Engineer: The target is a cupin domain from Bacillota: MVVKLNNMEKQVRSELKGGKGDIHFLNCVSKDTIPNCRLLSYMTIPPEGSIGEHEHVEETECYVIKSGKGVVIDNGKKIDISAGDVVITGNGDVHSVINTENEDLEILAFIVLN

The starting design is an 81-residue minibinder: DQEAYIAALFERVKRNFKAMMARRVRRRVRRRARRRREEGDEGYTEYEYEEELERELEQASRTMNRILRVLYRVMLLFFLQ

Computed backbone of the complex, before any changes:
């Protein structure tokens, strides 16, 4: 399978899950391309942007931090994140993601159904 | 140099994600076995539990390998440079 940048769907979601700012997505594969994977997207969270608190039921989410710095709040616990970090959440965990810096927070995210 | 960084990062993702998925499969199968015991299902033996677990782990592994192949290509696309 060949994944081409020019074929990726672009989305902008404002105040995602009650967060702040416009979150930009490049959806790396179309729906149902990979069995049991409902999302594989490159997302850009602008300065002071955030994805609000949410949970994943019967699924696992992974963030691979490409660049920038921020914070993940995971069941109330603050966890600092930066480039090169791998964050695995889901299956009932409640979390949010916050860009704490003056540069974009760029994250490759995927979600796998359990 | 950048490719080595990406390969190392991918290996961390692969290891951590496979480990997490295996833990979740084991937890799910164990929970299902407990429920069957509470319901008095005498036909559900330790052998059947082990067979179910092995089958579910193999299925999860096949699914994971498909995802990881695509993930690596996507990581090269976005992380290289």
């Amino acid at each position: 399978m060949v994944v081409k940048l020019n074929n990726m769907e672009k989305q902008v979601r404002s105040e995602l899950k009650g967060g702040k700012g416009d979150i930009h997505f490049l959806n790396c594969v179309s729906k149902d391309t990979i069995p049991n994977c409902r999302l594989l997207s490159y997302m850009t969270i602008p300065p002071e942007g955030s994805i609000g608190e949410h949970e994943h039921v019967e699924e696992t989410e992974c963030y691979v931090i490409k660049s920038g710095k921020g914070v993940v709040i995971d069941n109330g616990k603050k966890i600092d994140i930066s480039a090169g970090d791998v964050v695995i959440t889901g299956n009932g965990d409640v979390h949010s993601v916050i860009n704490t810096e003056n540069e974009d927070l760029e994250i490759l995210a995927f979600i796998v159904l359990n | 140099d950048q490719e080595a960084y990406i390969a190392a990062l991918f290996e961390r993702v692969k290891r951590n994600f496979k480990a997490m998925m295996a833990r979740r499969v084991r937890r799910r199968v164990r929970r299902r076995a407990r429920r069957r015991r509470e319901e008095g299902d005498e036909g559900y033996t330790e052998y059947e539990y082990e067979e179910e677990l092995e089958r579910e782990l193999e299925q999860a592994s096949r699914t994971m390998n498909r995802i990881l192949r695509v993930l690596y290509r996507v990581m090269l696309l976005f992380f290289l440079q």

How does it sit?

Analyst: All structures and outcomes here are computed, and none has been checked by experiment. The binder's first helix lays L9, V13, F17 and M20 across target strands carrying V64, V86, I88 and F110. Its second helix runs from I67, beside target I34 and V112, to F78 and F79, near target Y42 and V64. This design is our current lead.

Engineer: Binder R66 rests against target P35, and binder I67 against I34, C37, F110 and V112. Does R66M+I67M push predicted affinity up or down?

Analyst: Far down, and the variant cannot be placed reliably. Flexible methionine may fit that hydrophobic patch less well than isoleucine, but either mutation could be responsible.

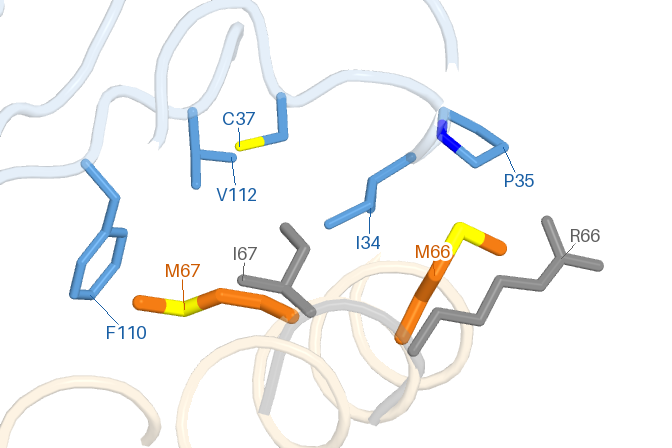
R66M+I67M overlaid on the earlier pose near target I34, P35, C37, F110 and V112, with old side chains gray, new ones orange and target residues blue. Each close-up shows one of several predicted models, with close polar atoms joined by dashes; a bond that most other predictions lack is treated as absent in the text.

Engineer: Binder Y5 grazes target A83 and G84, while binder L77 meets target L5. What would you expect Y5D+L77V to do to binding?

Analyst: Probably weaken it greatly. The aspartate finds no lasting partner, the valine only brushes target V3 and L5, and binder F17 loses target C62. The added charge may be costly.

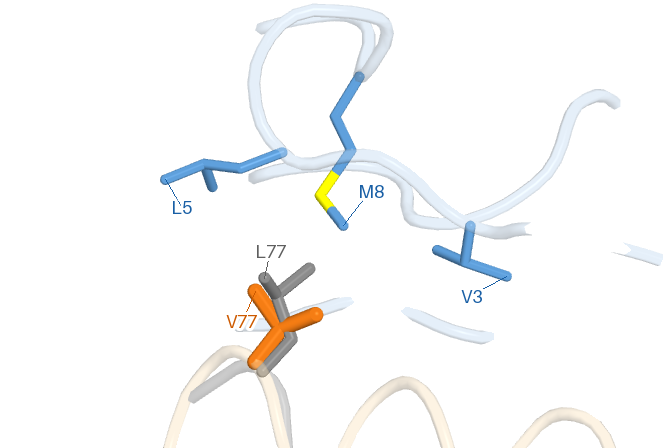
L77V beside target V3, L5 and M8.

Engineer: Binder R24 hydrogen-bonds to target T60 and the G90 backbone, and touches N91. Is predicted binding enhanced by R24N?

Analyst: No, essentially unaltered. Asparagine keeps the bond to target T60, and binder F17 gains target I88, so arginine's length and charge seem dispensable.

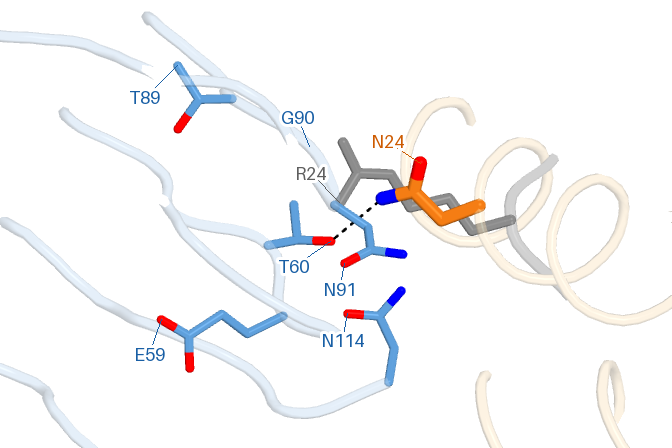
R24N among target T60, G90, N91 and N114.

Engineer: R24N+L77V shortens both the arginine at target T60 and the leucine at target L5. Is it a better predicted binder than the current lead?

Analyst: No, they're on par. The asparagine bonds to target T60, and the valine skims V3, L5 and M8. Tolerance of L77V here points to Y5D as the likelier cause of the earlier drop.

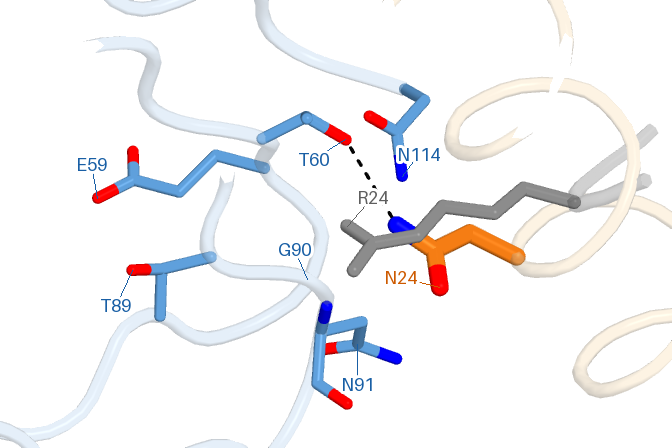
R24N with target E59, T60, G90 and N91.

Engineer: Binder L9 touches target V64 and G84, and binder F79 covers V64, I65, K66 and L108. Is L9F+F79D bad news for predicted binding?

Analyst: Yes, very bad, with no dependable bound arrangement. Burying aspartate against hydrophobic strands is probably expensive, though the new phenylalanine could also crowd its neighbors.

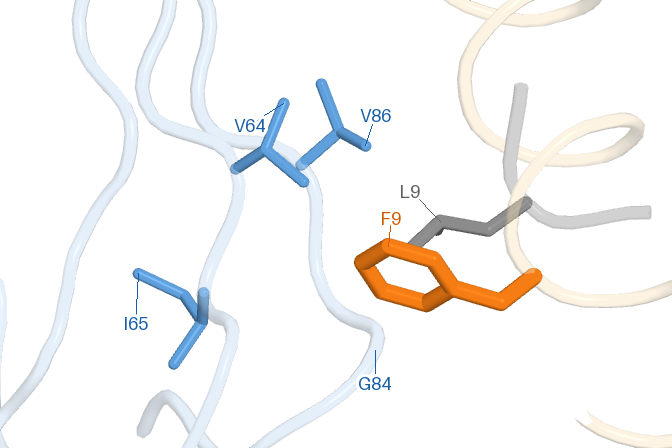
L9F near target V64, I65, G84 and V86.

Engineer: F79L alone replaces that ring over target V64 and L108. Does modelled affinity rise or fall?

Analyst: It falls steeply, and the binder's placement becomes uncertain. Leucine is still hydrophobic, so this site appears to need the ring's breadth or shape.

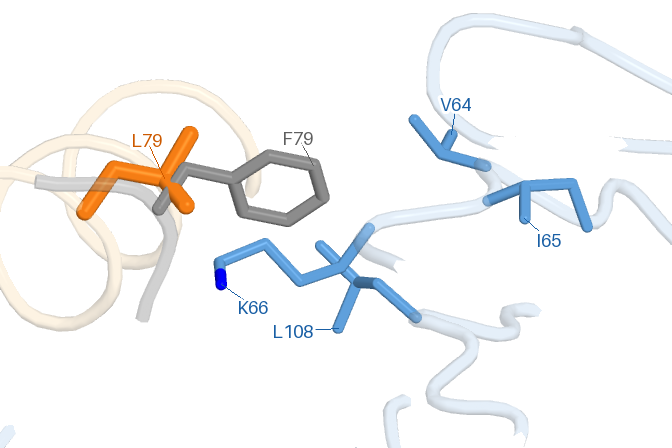
F79L overlaid on the earlier pose, with target V64, I65, K66 and L108.

Engineer: Binder V70 contacts target M1 and I34, and binder V74 contacts V3, C28 and L108. What should V70S+V74S do to binding strength?

Analyst: Weaken it sharply, by prediction. No convincing complex forms, plausibly because small polar serines cover this nonpolar surface poorly.

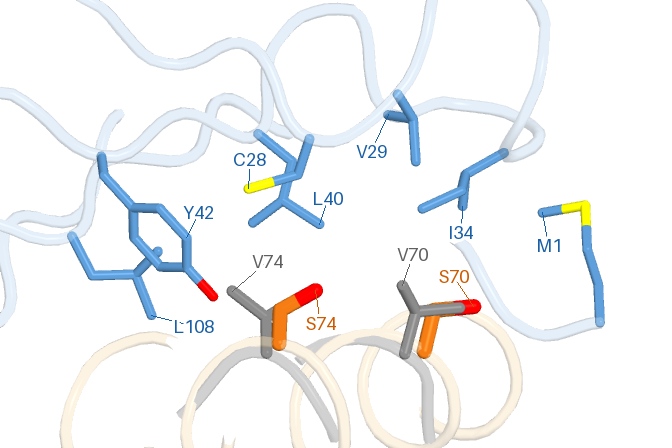
V70S+V74S facing target M1, C28, I34 and L108.

Engineer: Binder Y5 lightly touches target A83 and G84, and binder L71 leans on L108 and F110. Does Y5W+L71V enhance computed binding?

Analyst: No, it is about the same. Tryptophan only grazes target K66 and G84, while valine keeps F110 but loses L108. Binder V74 gains target L40 and binder F79 loses I65, so the changes may cancel.

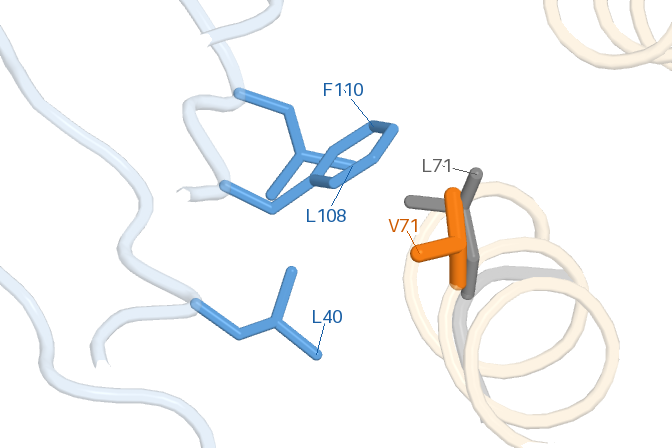
L71V beside target L40, L108 and F110.

Engineer: Binder F17 nestles among target T60, C62, F110 and V112, and binder L77 meets target L5. Is F17D+L77F expected to bind better than the current lead?

Analyst: No, far more poorly, and it has no reliable position on the target. I suspect the charge replacing a central aromatic ring, although L77F is not tested separately.

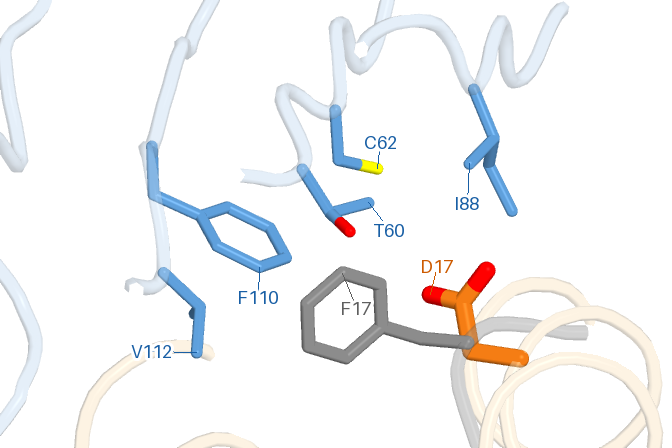
F17D overlaid on the earlier pose, with target T60, C62, I88, F110 and V112.

Engineer: R24N+L71V trims the arginine at target T60, G90 and N91 and the leucine at target L108 and F110. Is that bad news for predicted binding?

Analyst: No, it's good news, and this becomes the current lead. The asparagine keeps its bond to target T60 and reaches N114, the valine retains F110, and binder F17 adds target I88. Neither mutation helped in earlier variants, so the benefit may depend on the pairing.

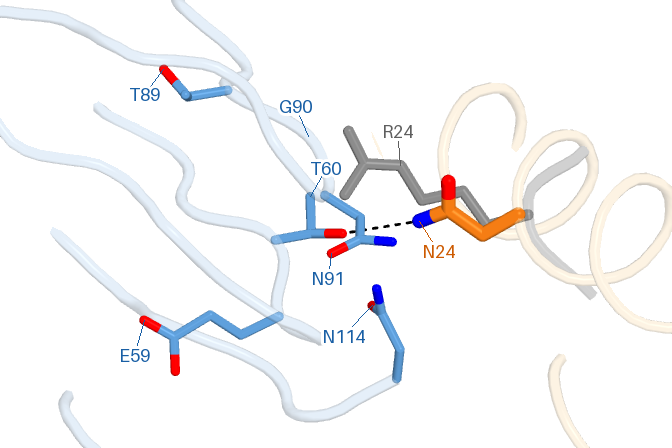
R24N near target T60, N91 and N114.

Engineer: In this lead, binder V13 sits against target V64, V86 and F110, and binder L77 just brushes V3 and M8. Which way does V13Y+L77I move predicted affinity?

Analyst: Down. Isoleucine settles against target V3 and L5, while tyrosine bonds to the G84 backbone but loses F110. Binder R12 loses its own bond to target G84, and binder L9 loses V64 and G84, suggesting that the larger ring displaces its neighbors.

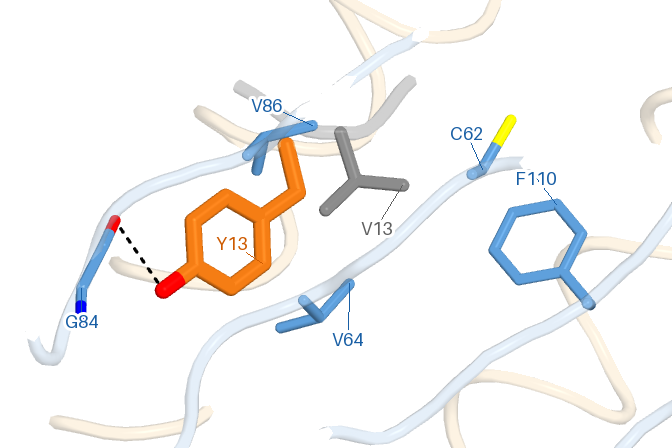
V13Y among target V64, G84, V86 and F110.

Engineer: Binder R73 grazes target M1, and binder F78 touches L5, M8, L26, C28 and Y42. What do you expect R73A+F78L to do to binding?

Analyst: Probably nothing. Alanine makes no stable contact, leucine keeps target L26 and Y42, and binder F79 picks up Y42, perhaps compensating for the missing ring.

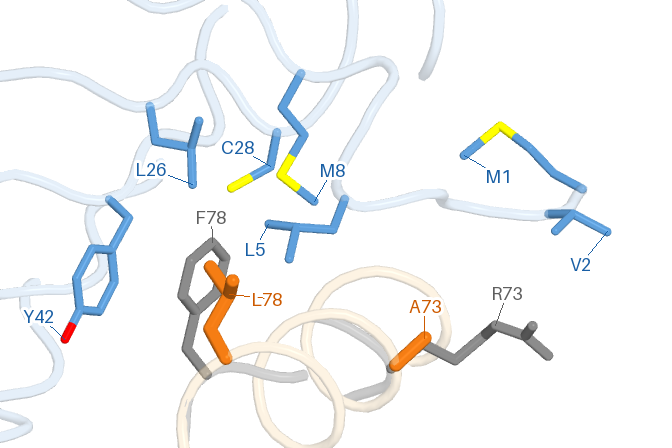
R73A+F78L with target M1, L5, M8, L26, C28 and Y42.

Engineer: Binder V13 meets target V64, V86 and F110, beside binder F17 on T60, C62, I88, F110 and V112. Is modelled binding enhanced by V13F+F17L?

Analyst: No, diminished. The new phenylalanine reaches only the valine's old partners, leucine retains just target I88 and F110, and binder L9 loses target G84. A ring one turn earlier apparently cannot replace binder F17.

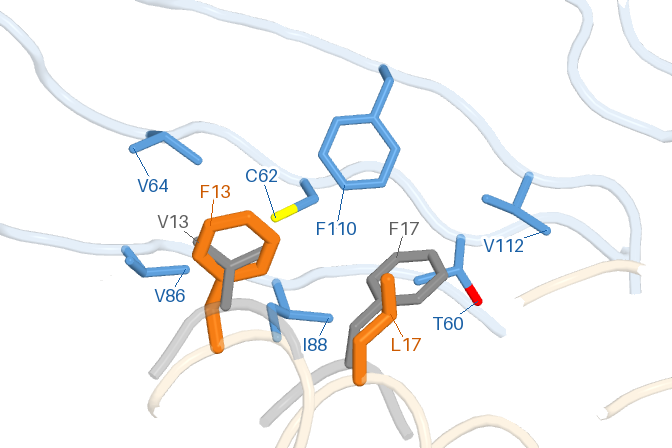
V13F+F17L facing target T60, C62, V64, V86, I88, F110 and V112.

Engineer: Binder V74 now contacts target C28, L40 and L108. Is the V74I variant predicted to outdo the current lead?

Analyst: No, they're level. Isoleucine trades target L40 for V3, and binder V70 takes up L40. The extra carbon seems merely to redistribute the packing.

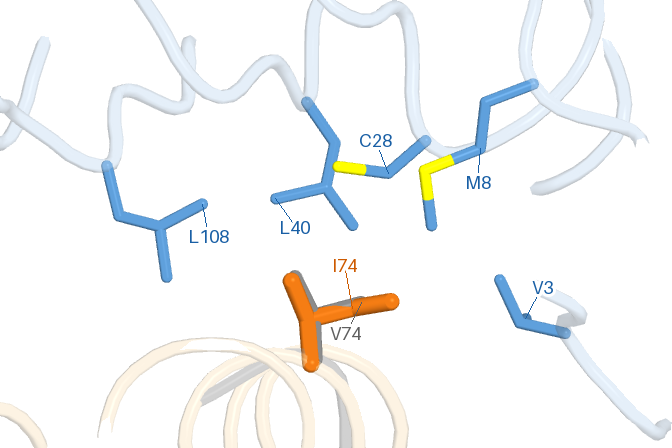
V74I beside target V3, C28, L40 and L108.

Engineer: Binder I67 lies against target N36, C37 and V112, and binder R73 skims M1. Does I67V+R73P hurt predicted binding?

Analyst: No, it helps, and both mutations join the current lead. Valine contacts target C37, F110 and V112, while proline has no steady partner. On the first helix, F17 gains target E61, M20 gains T60, and the M21 backbone bonds to N114. Proline often bends helices and might reseat this one, but neither mutation can be credited alone.

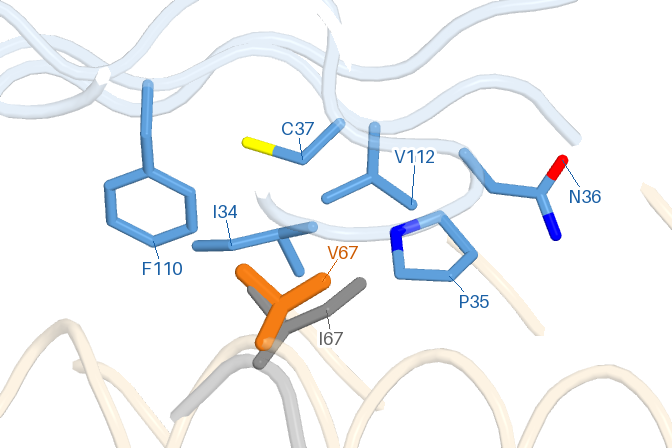
I67V near target N36, C37, F110 and V112.

Engineer: Binder Y5 still grazes target A83 and G84, and binder V74 touches V3, C28 and L108. Does Y5Q+V74T push computed affinity up or down?

Analyst: Neither, it seems. Glutamine has no lasting contact, threonine keeps target C28 and L108, and binder L77 regains target L5. Threonine's valine-like shape may make its hydroxyl tolerable.

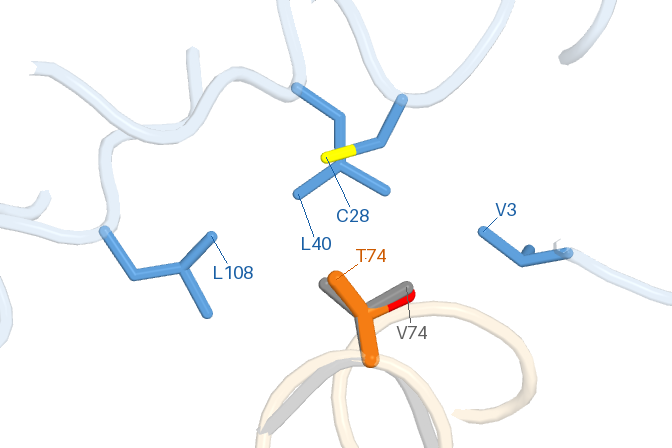
V74T with target V3, C28, L40 and L108.

Engineer: V74Y replaces that same valine at target V3, C28 and L108. What effect on binding would you expect?

Analyst: Probably stronger binding, making this the current lead. Tyrosine spans target V3, M8, C28, V29 and L40 and hydrogen-bonds to the C28 backbone, while its own backbone bonds to Y42. It likely fills space that the smaller residues leave open. Elsewhere, binder R23 bonds to the target N91 backbone, and binder F78 leaves target M8 and L26.

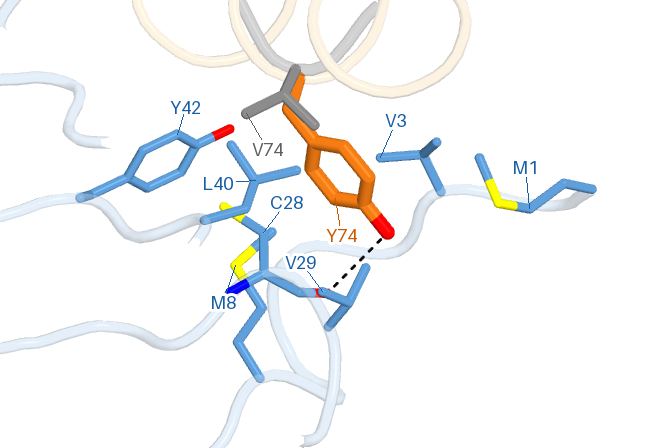
V74Y among target V3, M8, C28, V29, L40 and Y42.

Engineer: With that tyrosine at target C28, binder F78 now touches target Y42, K66, E106, I107 and L108. Does Y74I+F78L enhance predicted binding?

Analyst: No, it diminishes it. Isoleucine contacts target C28, L40 and L108 without the hydrogen bonds, and leucine keeps only Y42. Binder R23 also loses its bond to target N91 and a salt bridge to D93. Both smaller residues were tolerated earlier, so this may largely undo the tyrosine's gain.

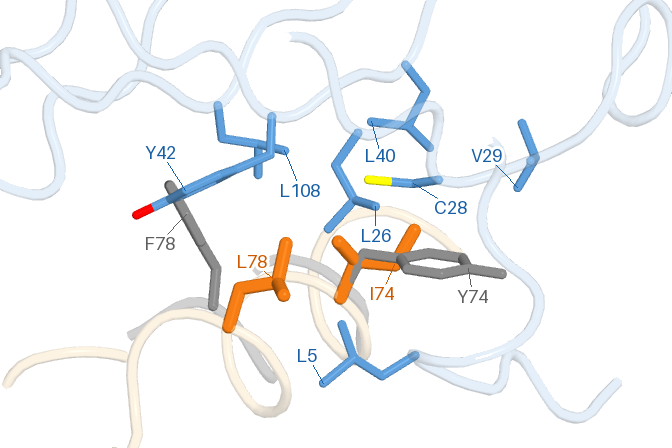
Y74I+F78L facing target C28, V29, L40, Y42 and L108.

Engineer: Binder V25 brushes target N114, and binder V67 fits against I34, C37 and V112. Is V25T+V67K a better predicted binder than the current lead?

Analyst: No, a far poorer one. Threonine holds no contact. Lysine reaches target N36 and V112 and bonds to the L113 backbone, but gives up I34 and C37, and binder F17 and M20 lose some packing. A long, charged side chain in a hydrophobic spot is the likelier cause.

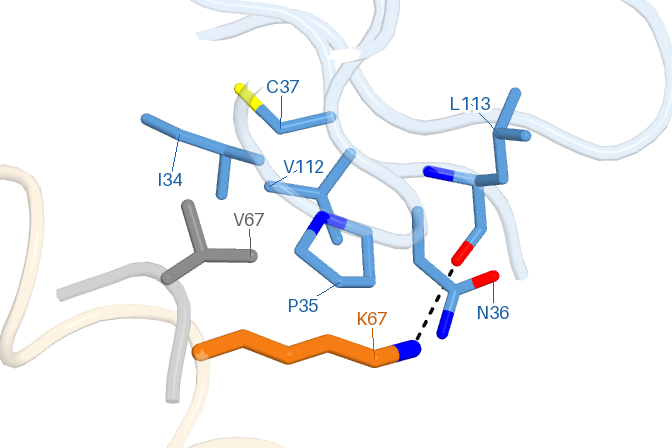
V67K near target I34, N36, C37, V112 and L113.

Engineer: Which design ranks highest overall?

Analyst: The variant carrying R24N+I67V+L71V+R73P+V74Y, which has a confidently modelled interface and is predicted to bind far better than the start: DQEAYIAALFERVKRNFKAMMARNVRRRVRRRARRRREEGDEGYTEYEYEEELERELEQASRTMNRVLRVVYPYMLLFFLQ

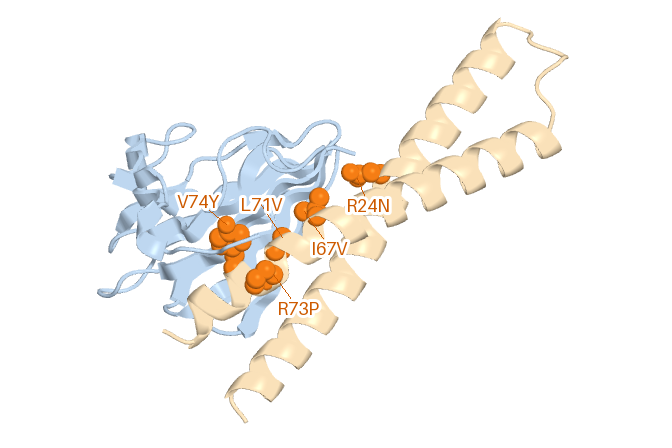
The final complex, with the target pale blue, the binder pale orange and side chains that differ from the start as orange spheres.

Engineer: What does this target want from a binder?

Analyst: The predictions favor aromatic rings at selected binder positions: F17 over target C62, I88 and F110, F79 by target V64 and K66, and Y74, which combines broad packing with a bond to the target C28 backbone. Between them, they favor compact hydrophobic residues, with valine at binder positions 13, 67, 70 and 71, though that evidence comes from paired mutations. At the polar edge, binder N24 and R23 suit target T60, N91 and D93.

Binder positions 5, 73, 77 and 78 appear more forgiving. The predictions argue against shrinking binder F79 and, less certainly because the mutations came in pairs, against aspartate at 5, 17 or 79, lysine at 67, bulky rings at 13, methionines at both 66 and 67, and serines at both 70 and 74.